# A nanobody against an arthropod fatty-acid binding protein

A single leucine on a target loop touched five side chains of the starting nanobody, drawn from all three of its binding loops (CDRs). The target was an arthropod protein with a cytosolic fatty-acid binding domain, and the site also took in a helical stretch and neighbouring loops.

Target sequence: MSFVGKWKLTTQENFDDYMKAIGVGMANRMLAKAATPQVEYTVAGDNWTIVTTGLKDTTAKFKVGVEQDDETTDGRKVKTVYTLESPTKLVQKEKWDGKEATLIREVNGDELKVTITLDAVVCTRNYKRV

Starting nanobody: QVKLEESGGGLVQAGRSLRLSCAASEHFSNFDVMGWFRQAPGKERESVAVIRVSKDYTSYADSVKGRFTISRDNAKKTLYLQMNSLKPEDTAVYYCAAFKGYFSDDNSWGQGTQVTVSS

A model of the two together, with the target as the first chain:
Amino acid sequence: MSFVGKWKLTTQENFDDYMKAIGVGMANRMLAKAATPQVEYTVAGDNWTIVTTGLKDTTAKFKVGVEQDDETTDGRKVKTVYTLESPTKLVQKEKWDGKEATLIREVNGDELKVTITLDAVVCTRNYKRV
Amino acid sequence: QVKLEESGGGLVQAGRSLRLSCAASEHFSNFDVMGWFRQAPGKERESVAVIRVSKDYTSYADSVKGRFTISRDNAKKTLYLQMNSLKPEDTAVYYCAAFKGYFSDDNSWGQGTQVTVSS
């Protein structure tokens, strides 16, 4: 499974604009921009676990295709669903307060690209396999 | 209320070093993250270096990586920033900050110390 393993954030674009759009205040945006998180994917059938380590350690557990309630790191209470569109492409939809963000995770060899779209804002976060 | 007081700023020639200190009124165990931030004239405040209190984790802005080192002395309740190979673009007011939680509104800031790096 191409996602399985550890990944380290290397570059990002428009992350500040995305954080503004979801309501994150200036102090926390400065702090979040300082983070260089590592993520680890483990997969057992349709059950996925994404462990993030960095300035804050978090664990996301989900079953592909099953909508669930969740709370984001920034405190939004969301409904979210993950769809595996191909062995290398995982699409997440997050919904809250009549808004919807789409997070597209794509693996290409040793590169993982996360593209976050909310309205007109497009944020990218790029990771390398470690 | 947590008080943070920065010191050690000043005027220094490019290529030289400076060490900033931040004295805290509380034990560091009361915070999740501490760090140094800076604001150059006409620019937004930006992170320079951050450290987790409970874990061995540090992160640096790309512009200072390899030149600046964040450290702390828990017994003295003091956060440090060692700034080596200073450049004119490092000129800014430097702030110490402490965060009781990631994405928490409970954060505290010092009043800042001016660092001016001349050519």

All structures and binding effects were computed with a model rather than measured. Numbering runs sequentially along each chain, without an antibody scheme. Each step was compared with the reference, the best design up to that point.

## CDR1, CDR2 and the target's Leu55 loop

The first step made two CDR2 edits, Arg52Phe and Tyr57His, and the predicted interface was far weaker. Arg52 had formed a salt bridge with target Asp57 and hydrogen bonds to the backbone of target Gly54 and Leu55. Phenylalanine offered only nonpolar contact with target Ala34 and Leu55, while His57 kept none of the tyrosine's steady contacts. Lost hydrogen bonding may have contributed.

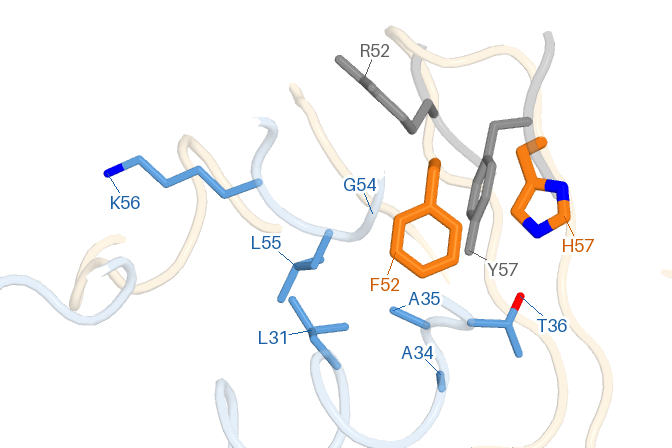
Arg52Phe and Tyr57His near target Thr36, Gly54 and Leu55, with old side chains gray, new ones orange and target residues blue. Each close-up shows one of several predicted models, with close polar atoms joined by dashes; the description keeps to bonds found in a majority of the models.

The variant with Val33Phe in CDR1 and Asp105Gly in CDR3 was predicted to bind better. Valine had reached only target Leu55, whereas the larger ring also met Leu31, plausibly joining two hydrophobic patches. Position 105 grazed target Asn28 either way, although CDR3's backbone hydrogen bonds to that residue rearranged. Neither edit could be credited alone, and both entered the reference.

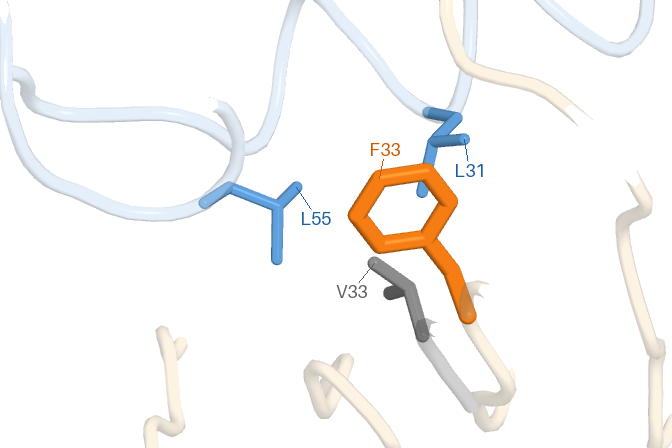
Val33Phe beside target Leu31 and Leu55.

With Arg52Ile and the CDR3 edit Ser104Thr, modelled binding strength fell far below the reference. Isoleucine still lay against target Leu55 but could make neither the hydrogen bond to Gly54 nor the salt bridge to Asp57. Thr104 picked up contact with target Asp74. Again, a purely nonpolar residue at 52 seemed a poor partner for the loop's backbone.

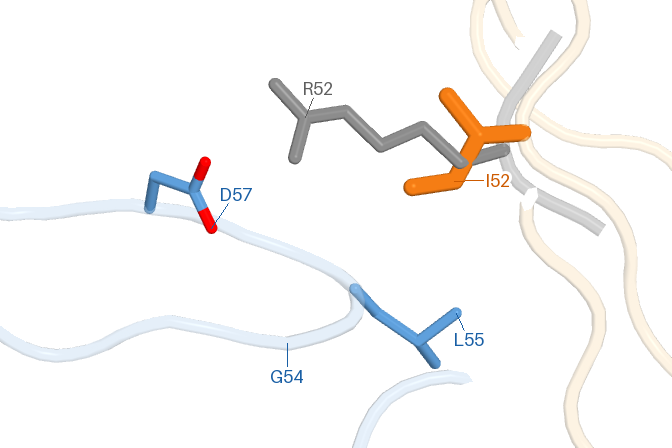
Arg52Ile beside target Gly54, Leu55 and Asp57.

## CDR3 at the target's Asn28

For Tyr102Phe with Gly105Asp, the computed interface was far weaker. Phe102 kept the tyrosine's packing against target Leu31, Ala32, Leu55 and Lys56, but binder positions 101 and 102 lost their backbone hydrogen bonds to target Asn28. Giving up the flexible glycine may have changed how CDR3 settled, though this step could not separate the edits.

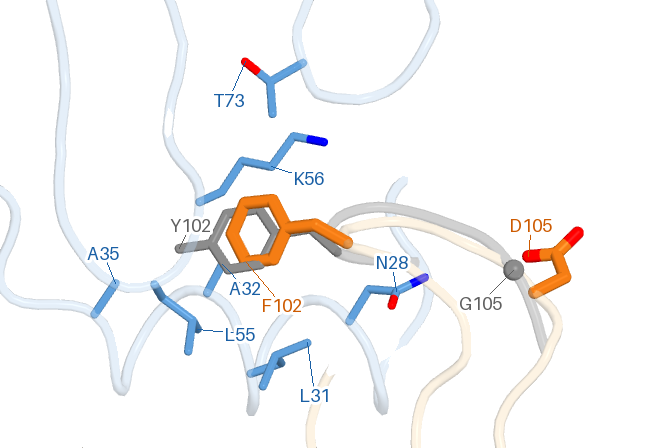
Tyr102Phe and Gly105Asp near target Asn28, Leu31, Ala32 and Leu55.

The Gly101Leu and Tyr102Gln variant was expected to bind far worse. Both original residues had hydrogen-bonded to target Asn28 through their backbones, and the tyrosine ring had spanned helix and loop. Removing the ring was a plausible cost, but the variant could not be placed reliably, so its contacts were unknown.

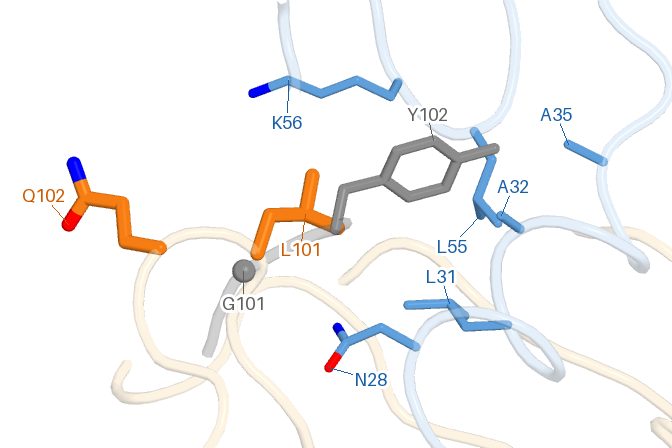
Gly101Leu and Tyr102Gln laid onto the earlier design's pose, near target Asn28, Leu31 and Leu55.

## Between the target's loops and helix

Predicted binding strength for Arg52Asn with Tyr57Val was higher than for the reference. Asn52 gave up arginine's contacts, salt bridge included, for a hydrogen bond to the backbone of target Leu55. Val57 only brushed the loop on which tyrosine had rested. Elsewhere, binder Phe33 gained contact with target Lys56, and binder Lys55 with target Asp57. A short amide may suit this backbone well, although the gain belonged to the pair. Both edits were carried forward.

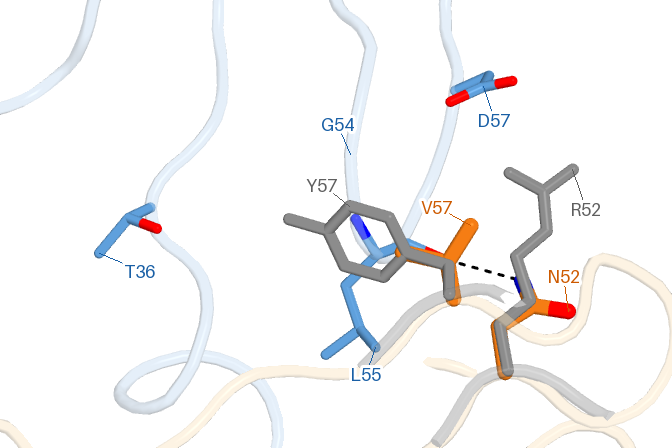
Arg52Asn and Tyr57Val near target Thr36, Gly54, Leu55 and Asp57.

For Gly101Leu with Phe103Gly, the modelled interface was much weaker. Phe103 had nestled among target Met19, Val24, Ala32, Thr73 and Asp74, a space glycine had no side chain to fill. Leu101 found target Leu55 and Lys56, but the nanobody shifted and its Val50 lost target Ala34 and Leu55. The ring may have served as an anchor.

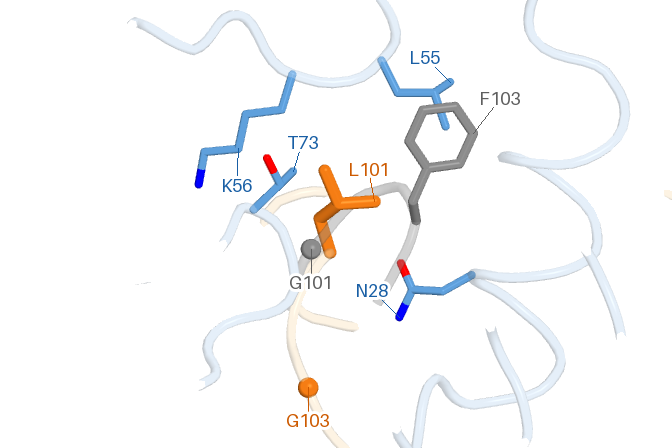
Gly101Leu and Phe103Gly near target Asn28, Leu55, Lys56 and Thr73, with the old binder laid onto the new pose.

The variant pairing Phe33Asp with Phe99Ile in CDR3 was predicted to bind far worse. Asp33 held only target Leu31, losing Leu55 and Lys56. Phe99 had leaned on target Ala27 and Leu31, whereas Ile99 hardly reached the helix, and the nanobody adopted a different pose. Two smaller side chains, one charged, probably covered this greasy surface poorly.

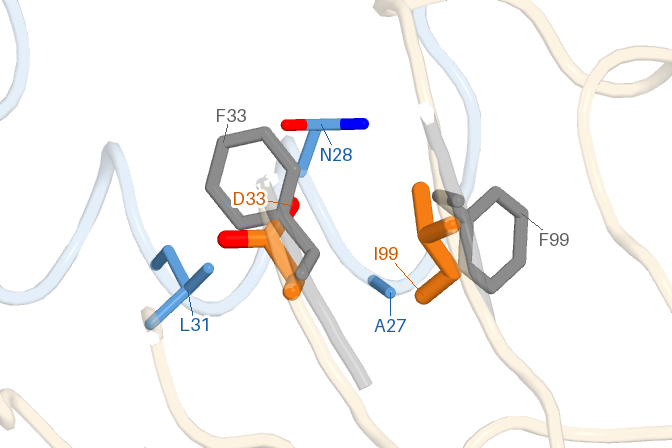
Phe33Asp and Phe99Ile near target Ala27, Asn28 and Leu31, with the old binder laid onto the new pose.

With Ser59Trp in CDR2 and Phe103Trp, computed binding strength was lower than for the reference. Trp59 kept a hydrogen bond to the backbone of target Ala34 and added packing around it. Trp103 lost target Val24, but reached Phe15 and hydrogen-bonded to Thr73. These mostly richer contacts did not explain the decline.

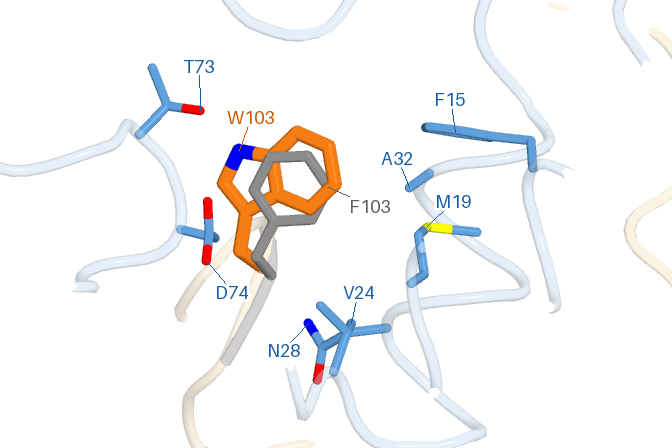
Phe103Trp among target Phe15, Met19, Val24, Thr73 and Asp74.

## CDR3 along the helix

For Tyr102Asp with Phe103Tyr, the predicted interface was far weaker. Asp102 traded the tyrosine's broad packing for a salt bridge with target Lys56. Tyr103 lay against target Leu31 and Ala32, leaving Met19, Val24, Thr73 and Asp74. The new charge pair apparently could not repay the lost packing.

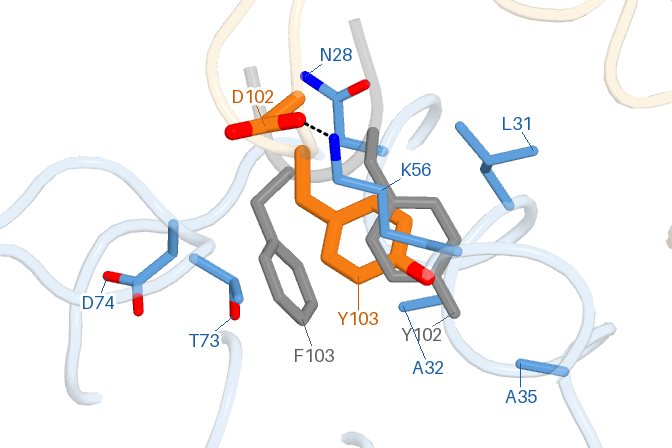
Tyr102Asp and Phe103Tyr near target Leu31, Ala32, Lys56 and Thr73.

The Phe99Pro and Ser104Asp variant was expected to bind much worse. Proline kept target Ala27 but lost Leu31. Asp104 engaged target Gly25 and the Met26 backbone, where serine had merely skimmed Asn28. The pose shifted, and binder Val50 and Ser59 let go of target Ala34, suggesting that reshaping CDR3 could also dislodge CDR2.

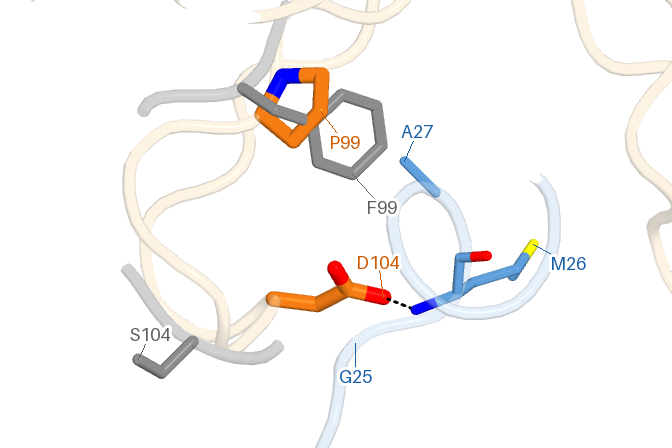
Phe99Pro and Ser104Asp near target Gly25, Met26 and Ala27, with the old binder laid onto the new pose.

## Around the target's Leu31 and Leu55

Modelled binding strength for Phe33Val with Asn52Arg was far lower than for the reference. Both edits restored starting residues, but not their starting contacts. Val33 touched only target Leu31, and Arg52 rested on target Leu55 without a hydrogen bond or salt bridge. Either the missing ring or the missing bond could have mattered.

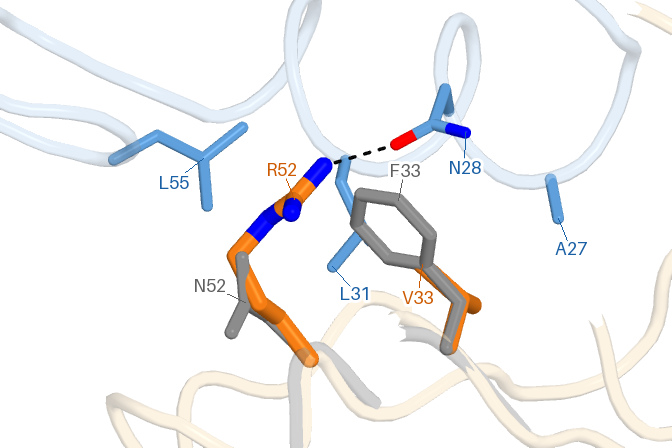
Phe33Val and Asn52Arg near target Leu31 and Leu55, with the old binder laid onto the new pose.

For Phe33Val with Val57Phe, the computed interface was much weaker. Val33 again lost target Leu55 and Lys56. Phe57 made far more contact than valine had, meeting target Leu31, Ala34, Ala35 and Leu55, but in a different pose. A ring at 57 seemed no substitute for one at 33.

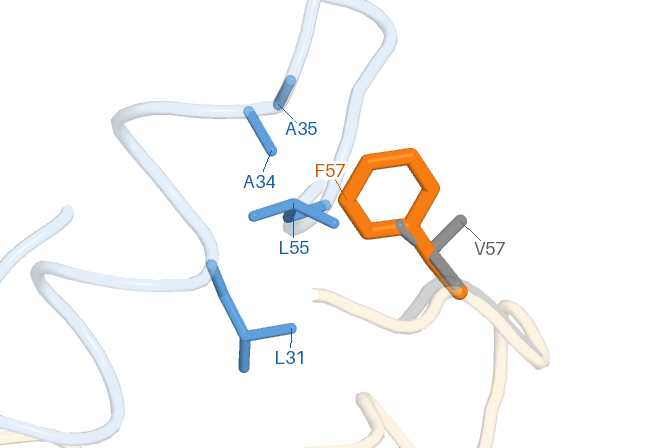
Val57Phe near target Leu31, Ala34, Ala35 and Leu55, with the old binder laid onto the new pose.

The Val57Ile and Tyr102Phe variant was predicted to bind about equally, and the reference stayed unchanged. Ile57 remained at the fringe, while Phe102 preserved the tyrosine's packing and its backbone bond to target Asn28. The hydroxyl therefore looked dispensable, making Gly105Asp the likelier culprit in its earlier pairing with Tyr102Phe.

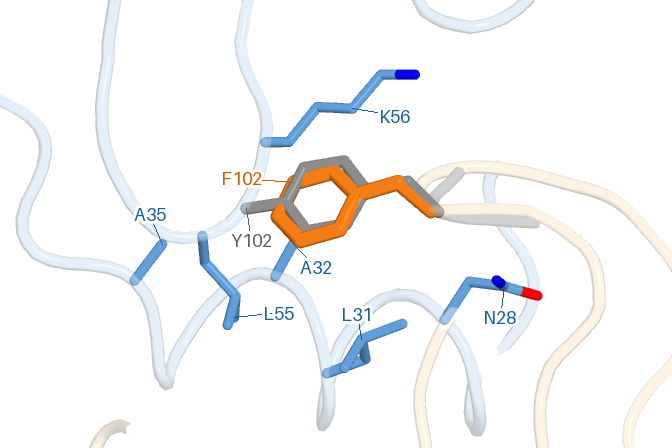
Tyr102Phe among target Asn28, Leu31, Ala32, Leu55 and Lys56.

With Val50Trp in CDR2 and Tyr102Arg, predicted binding strength fell far below the reference. Val50 had fitted against target Leu31, Ala34 and Leu55, and Tyr102 had shared both leucines. Extra bulk and charge may have disrupted this patch, but no dependable pose emerged to show how.

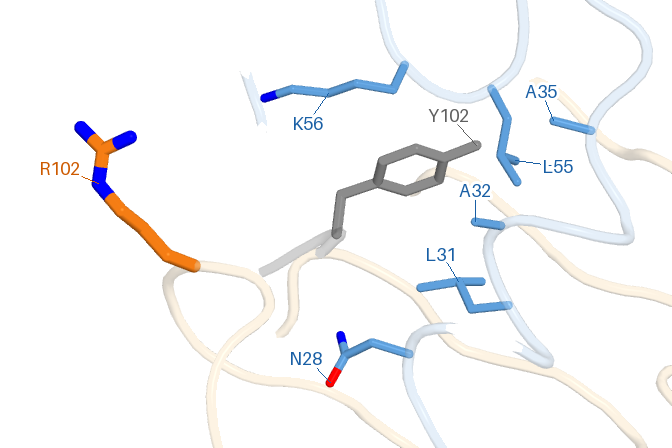
Tyr102Arg laid onto the earlier design's pose, near target Leu31, Leu55 and Lys56.

## The whole interface

The best design carried Val33Phe, Arg52Asn, Tyr57Val and Asp105Gly. Its interface was modelled with confidence, and it was predicted to bind far better than the start.

Final nanobody: QVKLEESGGGLVQAGRSLRLSCAASEHFSNFDFMGWFRQAPGKERESVAVINVSKDVTSYADSVKGRFTISRDNAKKTLYLQMNSLKPEDTAVYYCAAFKGYFSGDNSWGQGTQVTVSS

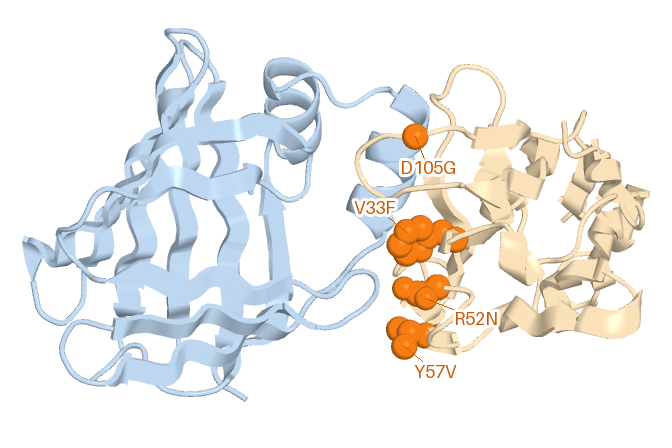
The final complex, with the target pale blue, the binder pale orange and side chains that differ from the start as orange spheres.

Since edits came in pairs, preferences at single positions remain inferences. The predictions favored aromatic cover for the target's hydrophobic surface: binder Phe33 and a tyrosine or phenylalanine at 102 across target Leu31 and Leu55, Phe99 on the helix, and Phe103 beside target Met19 and Val24. Framework residues Phe37, Arg45 and Trp109, never edited, covered target Met30.

In CDR2, they favored a compact Val50 and a small polar Asn52, paired with valine or isoleucine at 57. Binder Lys55 supplied the salt bridge to target Asp57, and Ser59 bonded to the target's backbone. In CDR3, glycine was preferred to aspartate at 105.

The predictions went against variants that swapped the central rings for small, polar or charged residues, made position 52 nonpolar, or added bulk with leucine at 101 or tryptophan at 50, 59 or 103.